# Antibody Fv substitutions at a loop and helix site of a YHS domain protein

A loop methionine, flanked by serine and glycine, is the most distinctive residue of this site on a YHS domain-containing protein from Verrucomicrobiota. Nearby, a helix presents glutamine, proline, cysteine and lysine. The binder is an antibody Fv with a heavy chain (HC) and a light chain (LC). All structures and binding outcomes described here come from computation, and none is measured.

Target sequence: MKRNTFFRGLAASIASLILASCAATAPGVKPYPSDKCIVTGNKLGSMGPPVTKVYQGQEVKFCCQPCANKFDANPEKYLSKLN

Starting Fv: VH: EVQLVQSGAEVKKPGSSVKVSCKASGGTFKDYIFSWVRQAPGQGLEWMGGIWEILDLTNYAQKFQGRVTITADESTSTAYMELSSLRSEDTAVYYCARLYVSPDDDPSPYVSWGQGTLVTVSS VL: NFMLTQPHSVSESPGKTVTISCTRSSGSIGSNYVYWYQQRPGSAPTTVIYRASNRPSGVPDRFSGSIDSSSNSASLTISGLKTEDEADYYCQSSDFNRFISVFGGGTKLTVL

Here is the predicted structure of the unmutated complex.
Amino acid sequence: MKRNTFFRGLAASIASLILASCAATAPGVKPYPSDKCIVTGNKLGSMGPPVTKVYQGQEVKFCCQPCANKFDANPEKYLSKLN
Amino acid sequence: EVQLVQSGAEVKKPGSSVKVSCKASGGTFKDYIFSWVRQAPGQGLEWMGGIWEILDLTNYAQKFQGRVTITADESTSTAYMELSSLRSEDTAVYYCARLYVSPDDDPSPYVSWGQGTLVTVSS
Amino acid sequence: NFMLTQPHSVSESPGKTVTISCTRSSGSIGSNYVYWYQQRPGSAPTTVIYRASNRPSGVPDRFSGSIDSSSNSASLTISGLKTEDEADYYCQSSDFNRFISVFGGGTKLTVL
Repeated sequence: MKRNTFFRGLAASIASLILASCAATAPGVKPYPSDKCIVTGNKLGSMGPPVTKVYQGQEVKFCCQPCANKFDANPEKYLSKLN
Repeated sequence: EVQLVQSGAEVKKPGSSVKVSCKASGGTFKDYIFSWVRQAPGQGLEWMGGIWEILDLTNYAQKFQGRVTITADESTSTAYMELSSLRSEDTAVYYCARLYVSPDDDPSPYVSWGQGTLVTVSS
Repeated sequence: NFMLTQPHSVSESPGKTVTISCTRSSGSIGSNYVYWYQQRPGSAPTTVIYRASNRPSGVPDRFSGSIDSSSNSASLTISGLKTEDEADYYCQSSDFNRFISVFGGGTKLTVL
């Protein structure tokens, strides 16, 4: 037994793996389908660690916190960019 | 080709203010971050602040907080930097620079610089 | 906030290769793109490297940029040095979460 999965009772490990190694989307949430910021189109990671949010069951990713704030002011404007 | 043209040199007295302009040509004005960077004689480059047009976001280096105001006028494609309460230590060349930050175009964006504006503060 | 530290000066002969380092004080050098600027006396800076390793149109391929995670630094390498390469060189990086930029102290390159 390995402890490798991390947050036990949580996403039974899945959510804690996001914190430690690679991201995994919580159950029931549609994953973000792009490597680009939904607000600016910049490559994720190019402006520092990406910011991730969930909006109405959809994972959304941003190049930086100011982009996430802009999204919060008008989510529907940006959600139309998803396939 | 040169795409950022700044206003001319100024001589100011201590305690006054200066407003430097930076007119951009080429590209879509909202696709850029505009930064203001100064260089005192014989010194290095020092970031003063910037404006991120697509996010309508402005910020300043802590050293200049309260004395600097950065604005933009999209209709004239011009960015502005105003520095108040001038001191002799504010004598420097003031540069504008722009970084393309939107959308996925090739060639990839890079920073371009204005020609600089000498501001001399003397009594 | 982080600092970027550069050597104050470097010198080398024409035709040789020089490397200018840019060491980041806190956080990873790879968290934000590094830019390099050349400034000749009396002139505005010009960009020679953007996004760590890319050259703008018109910059010779003897200019290159790289990142070294183990030393937490970026490097500008200039091969085949020419006398016109004599200039000041600055690295720069930004923290876009705080919307701030940081410049290195600059490096004077002398070509002897």

Binder residues carry an HC or LC label, and unlabelled residues belong to the target. Numbering is sequential along each chain and follows no antibody scheme. Each trial is compared with the template, meaning the best design up to that point.

## Trial 1: HC I54W

HC Ile54, in CDR-H2, only grazes target Thr40. The I54W variant is predicted to bind about as well as the template. The new tryptophan and HC Trp52 both rest against Thr40, and HC Asp56 forms a salt bridge with Lys70, but HC Val101 loses its backbone hydrogen bond to Asn42. These changes may cancel out, and the substitution is not kept.

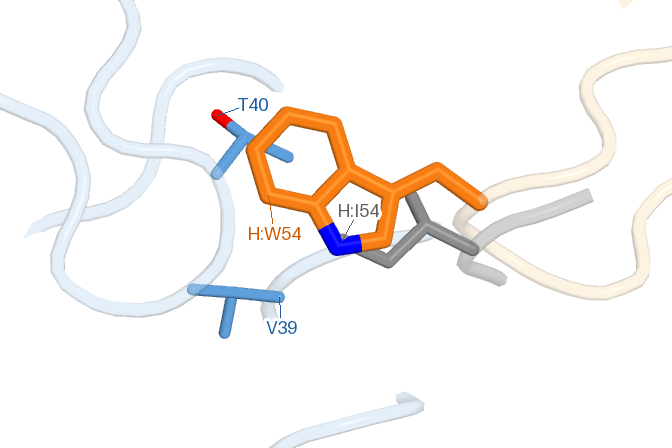
HC I54W beside target Val39 and Thr40, with the old side chain in gray, the new one in orange and target residues in blue. Only one of the repeated predictions is pictured each time, with dashes for its possible hydrogen bonds; the discussion ignores those that don't recur across predictions.

## Trial 2: HC L55W

HC Leu55, also in CDR-H2, lies against Pro66 and Cys67 of the target helix. Predicted affinity after L55W stands far below that of the template. The variant has no reliably modelled binding geometry, so its contacts are unknown. The indole is plausibly too bulky for the space that leucine occupies.

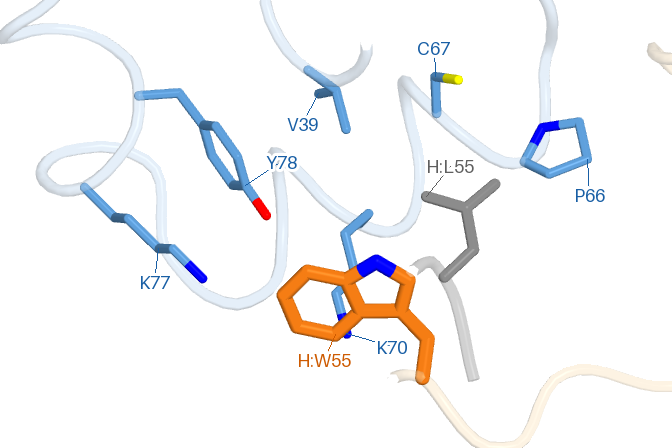
HC L55W, overlaid on the template's pose, near target Val39, Pro66, Cys67 and Lys70.

## Trial 3: HC L55Y/V101T

This trial replaces the helix-facing HC Leu55 together with HC Val101 of CDR-H3, which touches Met47 and hydrogen-bonds through its backbone to Asn42. As modelled, L55Y/V101T is a large loss for binding. Neither new residue can be placed with confidence. Tyrosine may crowd the helix, and threonine may put a hydroxyl against nonpolar Met47, but the two effects cannot be separated.

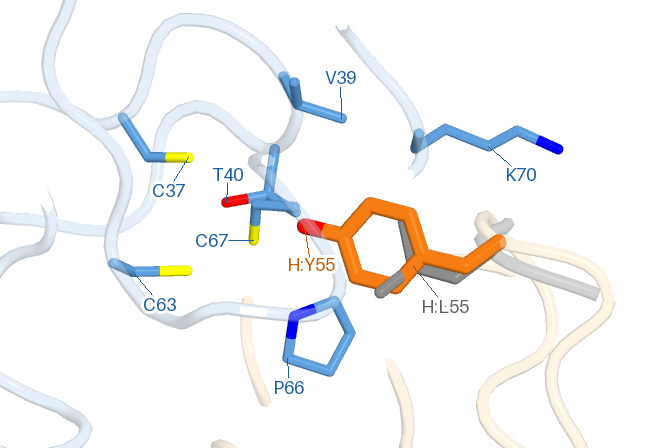
HC L55Y with target residues including Thr40, Pro66, Cys67 and Lys70.

## Trial 4: HC W52M/P107K

HC Trp52 of CDR-H2 contacts Met47 and Cys64, while HC Pro107 of CDR-H3 has no lasting contact with the target. The computed effect of W52M/P107K is a tighter hold. HC Met52 keeps Met47 but gives up Cys64, and HC Lys107 finds no steady partner. HC Ile54 and HC Leu55 now settle against Thr40, and HC Val101 against Asn42. A slimmer, flexible side chain at HC 52 may let its neighbours approach, although neither substitution is tested alone. The pair enters the template.

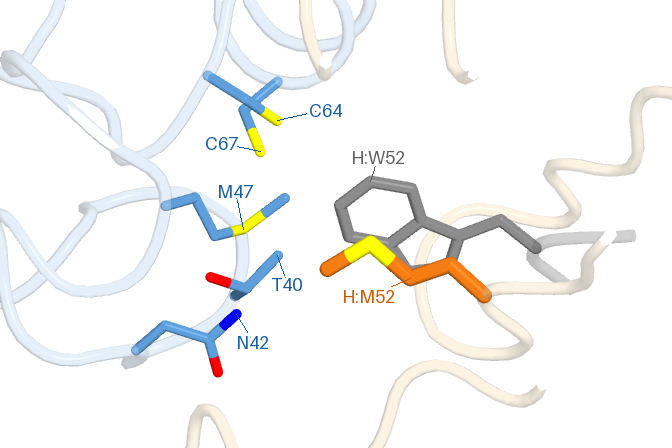
HC W52M with target Thr40, Asn42, Met47, Cys64 and Cys67.

## Trial 5: HC L55F/P103N

HC Leu55 now spans Thr40, Pro66 and Cys67, and HC Pro103 of CDR-H3 sits against Lys36 and Gly41. L55F/P103N makes predicted binding much weaker, and no dependable pose results. Removing proline may loosen CDR-H3. However, every variant with an aromatic ring at HC 55 fares badly, including the single substitution L55W, which suggests a space better shaped for leucine.

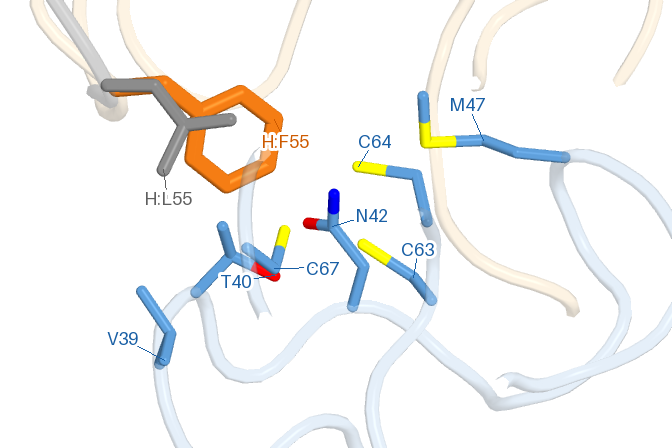
HC L55F, overlaid on the template's pose, near target Val39, Thr40, Cys64 and Cys67.

## Trial 6: LC Y33H/A52G

LC Tyr33 of CDR-L1 hydrogen-bonds to the Gly45 backbone and leans on Ser46, whereas LC Ala52 of CDR-L2 makes no persistent contact. The predicted outcome of Y33H/A52G is a loss of binding. The histidine merely brushes Met47, LC Asn32 takes over the bond to Gly45, and HC Met52 loses contact with Met47. A smaller, more polar ring may cover this loop less well, or glycine may destabilize CDR-L2.

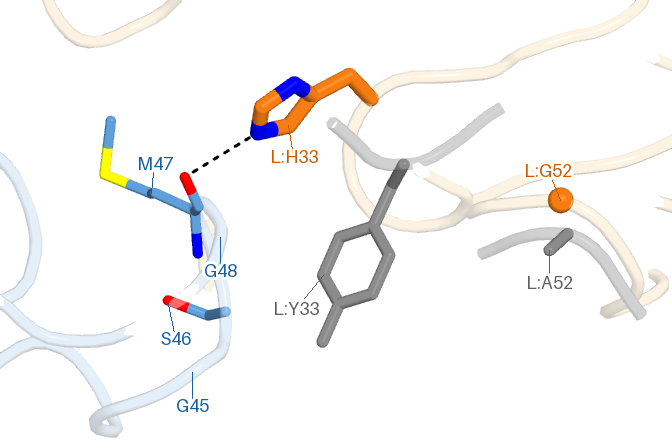
LC Y33H/A52G with the target loop from Gly45 to Gly48.

## Trial 7: LC Y33L

Here LC Tyr33, the partner of Gly45 and Ser46, changes alone. The Y33L variant is expected to bind about as well as the template. Leucine's side chain cannot hydrogen-bond to Gly45, but it packs against Met47, and HC Asp56 gains a salt bridge with Lys70. The new contacts appear to offset the lost ones, and the template keeps tyrosine.

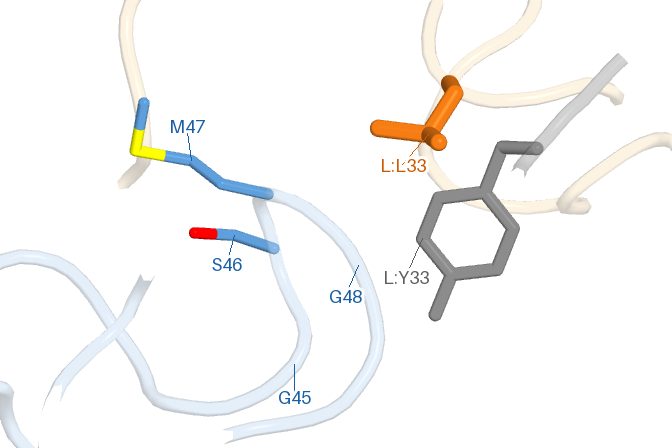
LC Y33L with target Gly45, Ser46, Met47 and Gly48.

## Trial 8: HC S102W/LC F96Y

HC Ser102 of CDR-H3 lightly touches Asn42 and Lys43, and LC Phe96 of CDR-L3 rests on Met47. Computed affinity after HC S102W/LC F96Y stands below that of the template. The placement of both new side chains is uncertain. Tryptophan adds far more bulk than the tyrosine hydroxyl does, but this trial alone cannot assign the loss.

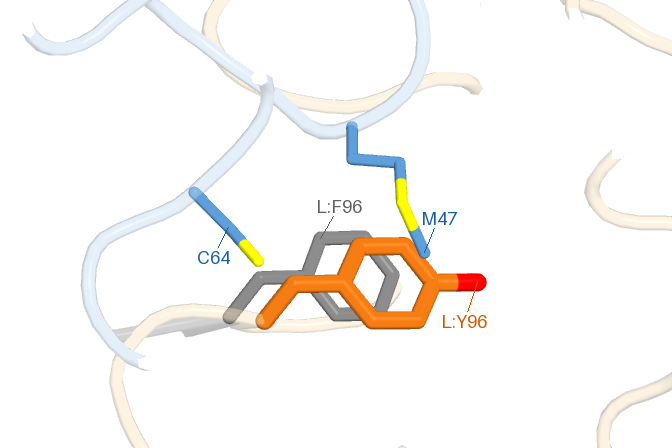
LC F96Y with target Met47 and Cys64.

## Trial 9: HC E53P

HC Glu53 lies between contacting residues of CDR-H2 but has no stable target contact itself. By prediction, E53P is a gain for binding. Proline does not engage the target either, although HC Leu55 now also reaches Lys70. Because proline restricts backbone rotation, it may hold the loop in a shape that suits the helix, and removal of the charge could also matter. E53P joins the template.

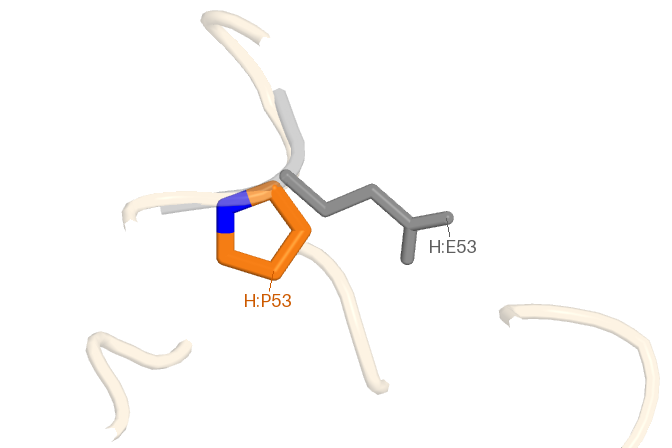
HC E53P, with no target residue close enough to draw.

## Trial 10: HC M52N

HC Met52 lies against Met47. Changing it to asparagine gives a much looser modelled hold on the target, with no trustworthy bound pose. Tryptophan and methionine both offer Met47 a nonpolar surface, which the short, polar amide probably cannot supply.

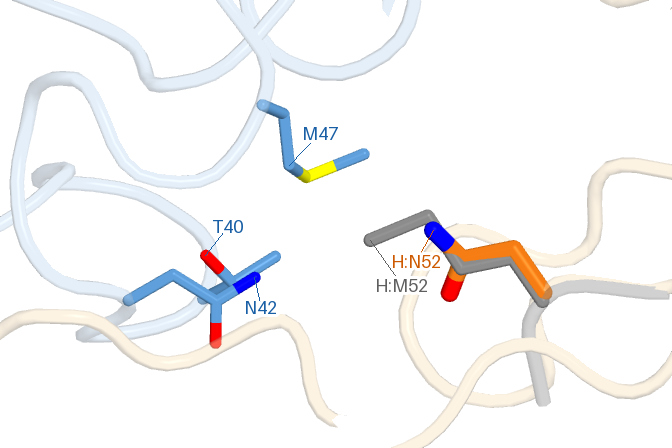
HC M52N, overlaid on the template's pose, near target Thr40, Asn42 and Met47.

## Trial 11: LC R51I/F96N

LC Arg51 of CDR-L2 hydrogen-bonds to the Ser46 backbone, and LC Phe96 covers part of Met47. R51I/F96N makes predicted binding weaker. The isoleucine only skims Gly45 and Ser46, and the asparagine leaves Met47 for a marginal contact with Gln65. LC Asn97 loses both its hydrogen bond and its packing with Gln65. LC Tyr33 gains packing against Gly45 and Pro49, and LC Arg98 bonds to the Pro49 backbone, but this rearrangement apparently falls short of replacing what is lost.

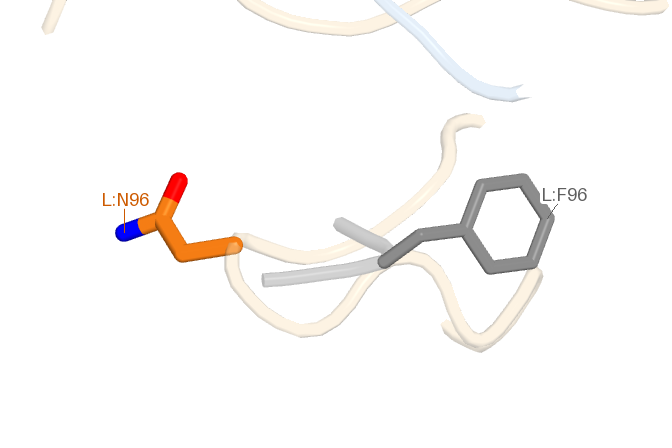
LC F96N, with the earlier binder overlaid on the new pose and no target residue close enough to draw.

## Trial 12: LC Y33M

In the current template, LC Tyr33 bonds to the Gly45 backbone and lies against Met47 and Gly48. The computed outcome of Y33M is no real change in binding. The new methionine keeps the Met47 contact, while HC Met52 and HC Val101 lose theirs. In exchange, HC Tyr100 touches Met47 and hydrogen-bonds to Ser46, and HC Pro103 meets Ser46. As with leucine, a nonpolar side chain seems sufficient here, and the template is unchanged.

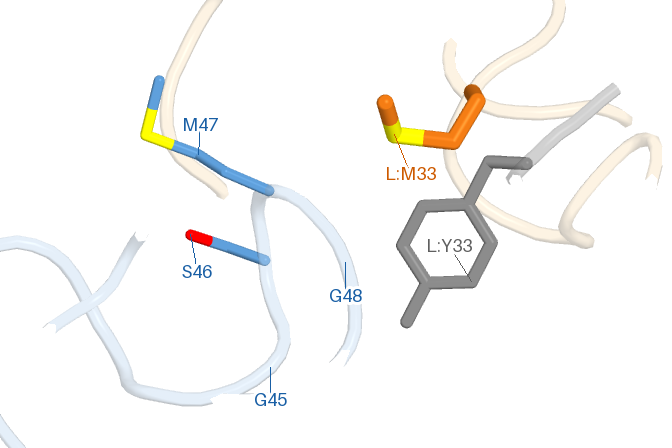
LC Y33M with target Gly45, Ser46, Met47 and Gly48.

## Trial 13: LC S31M

LC Ser31 of CDR-L1 makes only glancing contact with Pro49. As modelled, S31M is neutral for binding. Methionine engages Pro49 no more than serine does, probably because the position lies at the rim of the interface. It is not carried forward.

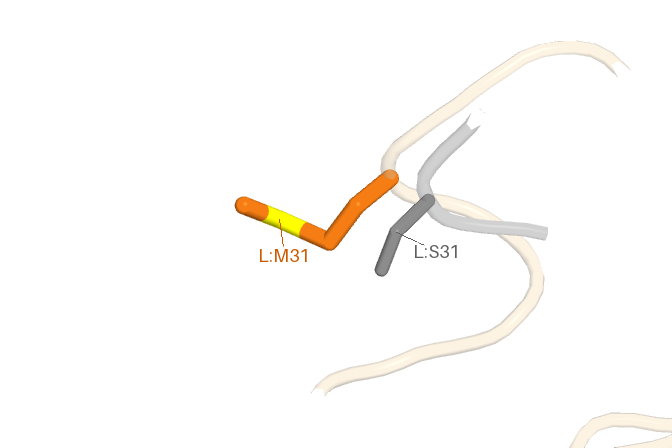
LC S31M, with no target residue near enough to show.

## Trial 14: LC F96D

This substitution replaces the ring of LC Phe96, which lies on Met47, with a short acidic side chain. The predicted effect is a far looser hold. Aspartate scarcely reaches Gln65, and LC Asn97 again loses its contacts there. LC Arg98 moves against Met47 and Cys64 and bonds to the Pro49 backbone. A carboxylate is a poor partner for methionine, which probably explains the CDR-L3 rearrangement.

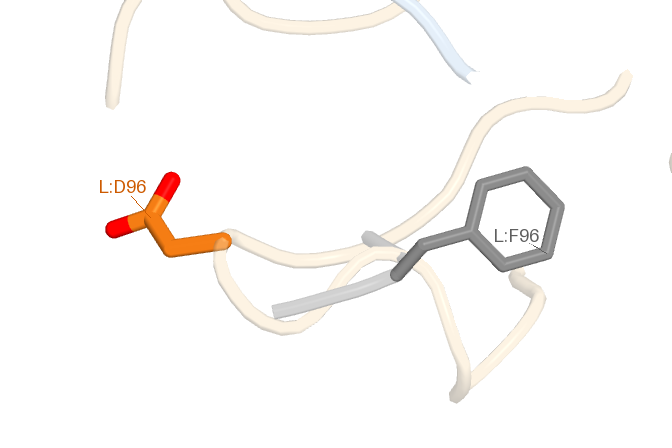
LC F96D, with the earlier binder overlaid on the new pose and no target residue near enough to show.

## Trial 15: LC N97Q

LC Asn97 of CDR-L3 sits against Gln65 and hydrogen-bonds to its backbone. N97Q makes computed binding weaker. Glutamine preserves the packing but loses the bond. Both residues carry an amide, so the extra methylene probably puts that group out of register with the target backbone.

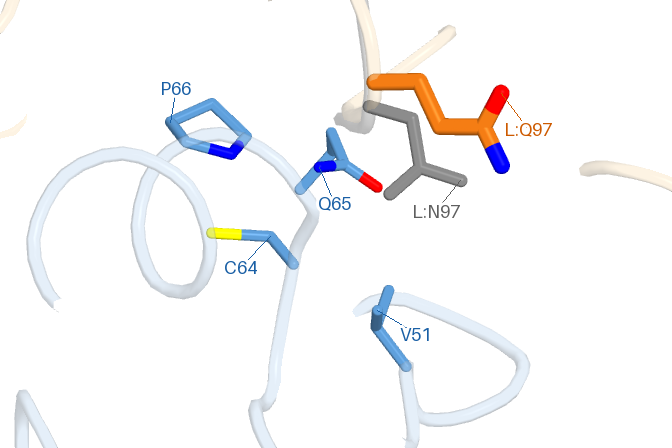
LC N97Q with target Val51, Cys64, Gln65 and Pro66.

## Trial 16: LC F96Y

LC Phe96, in contact with Met47, now becomes tyrosine with no accompanying substitution. The expected outcome is essentially unchanged binding, and phenylalanine stays in the template. The tyrosine ring still rests on Met47, so the hydroxyl appears tolerated. This points to HC S102W as the likelier cause of the loss in trial 8, although the templates differ.

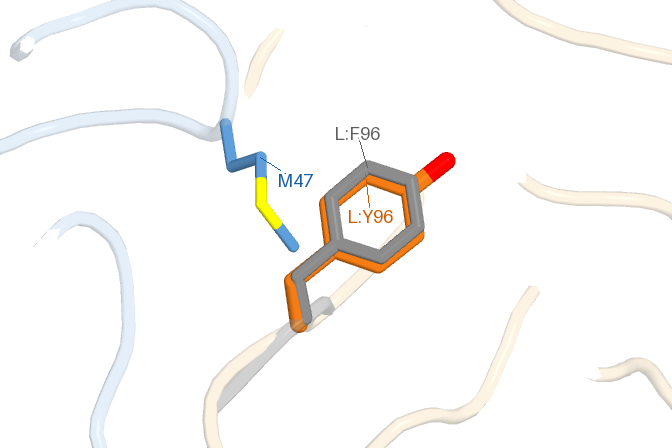
LC F96Y beside target Met47.

## Trial 17: LC R51N/F96L

LC Arg51 bonds to the Ser46 backbone, and LC Phe96 contacts Met47. The R51N/F96L variant is predicted to bind far worse than the template. Leucine still meets Met47, but the new asparagine hardly reaches Ser46, and LC Asn97 loses its bond to Gln65. Nonpolar contact with Met47 thus seems insufficient by itself. The loss could stem from removing the arginine, the aromatic ring or both.

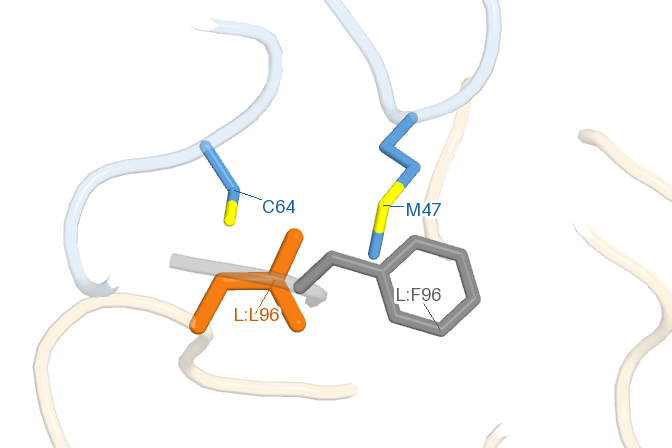
LC F96L with target Met47 and Cys64.

## Trial 18: HC S102G

HC Ser102 has only faint contact with Asn42 and Lys43. By prediction, S102G is a large gain for binding, and it enters the template. Glycine touches those residues just as lightly, but its neighbour HC Val101 gains a backbone-to-backbone hydrogen bond with Lys43, a backbone hydrogen bond to Ser46 and packing against Ser46. Glycine's small size and conformational freedom probably let CDR-H3 lie closer to the target loop, consistent with the poorer result for the variant carrying tryptophan here.

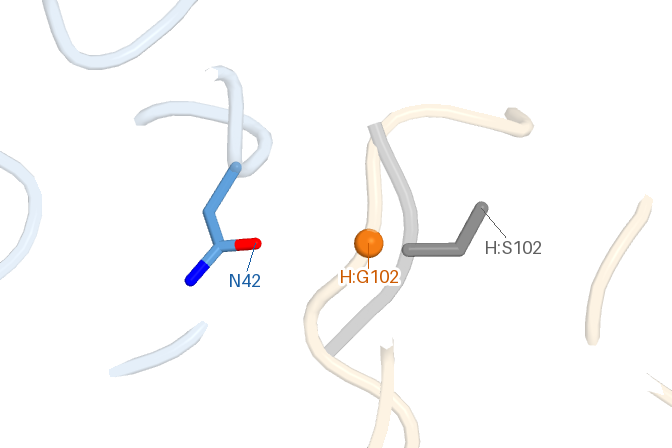
HC S102G beside target Asn42.

## The resulting design: HC W52M/E53P/S102G/P107K

The best design overall is that of trial 18. It is predicted to bind far better than the starting Fv, and its interface is modelled with confidence.

Final Fv: VH: EVQLVQSGAEVKKPGSSVKVSCKASGGTFKDYIFSWVRQAPGQGLEWMGGIMPILDLTNYAQKFQGRVTITADESTSTAYMELSSLRSEDTAVYYCARLYVGPDDDKSPYVSWGQGTLVTVSS VL: NFMLTQPHSVSESPGKTVTISCTRSSGSIGSNYVYWYQQRPGSAPTTVIYRASNRPSGVPDRFSGSIDSSSNSASLTISGLKTEDEADYYCQSSDFNRFISVFGGGTKLTVL

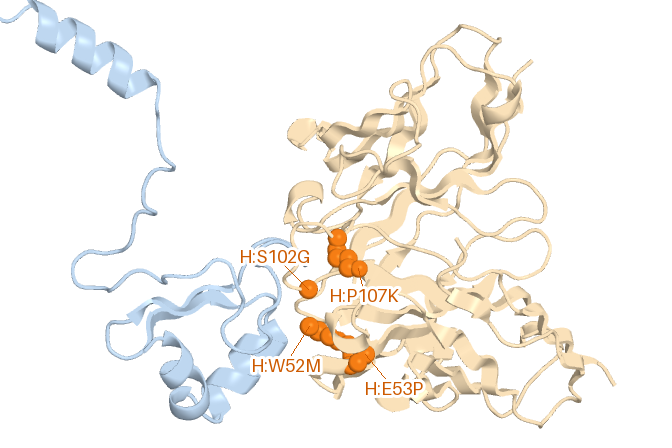
The whole final complex, with the target in pale blue, the binder in pale orange and side chains that differ from the start as orange spheres.

## What the predictions favor

The predictions favor a nonpolar enclosure for Met47, formed here by HC Ile33, HC Met52, HC Val101, LC Tyr33 and LC Phe96. LC 96 does best with phenylalanine or tyrosine, while LC 33 accepts tyrosine, leucine or methionine. Methionine is favored at HC 52, though its advantage over tryptophan is seen only alongside HC P107K.

At the helix, the favored residues are leucine at HC 55, flanked by HC Ile54 on Thr40 and HC Leu57 on Pro66, and asparagine at LC 97, whose length suits the Gln65 backbone. Proline at HC 53 and glycine at HC 102 appear to help by positioning their neighbours. CDR-H3 completes the interface with the backbone hydrogen bonds of HC Val101, packing of HC Pro103 against Lys36, and a salt bridge from HC Asp105 to Lys43.

The predictions disfavor aromatic rings at HC 55, short polar or acidic side chains at HC 52 and LC 96, and a longer amide at LC 97. Bulk at HC 102 and removal of LC Arg51 also look unfavorable, although that evidence comes only from paired substitutions.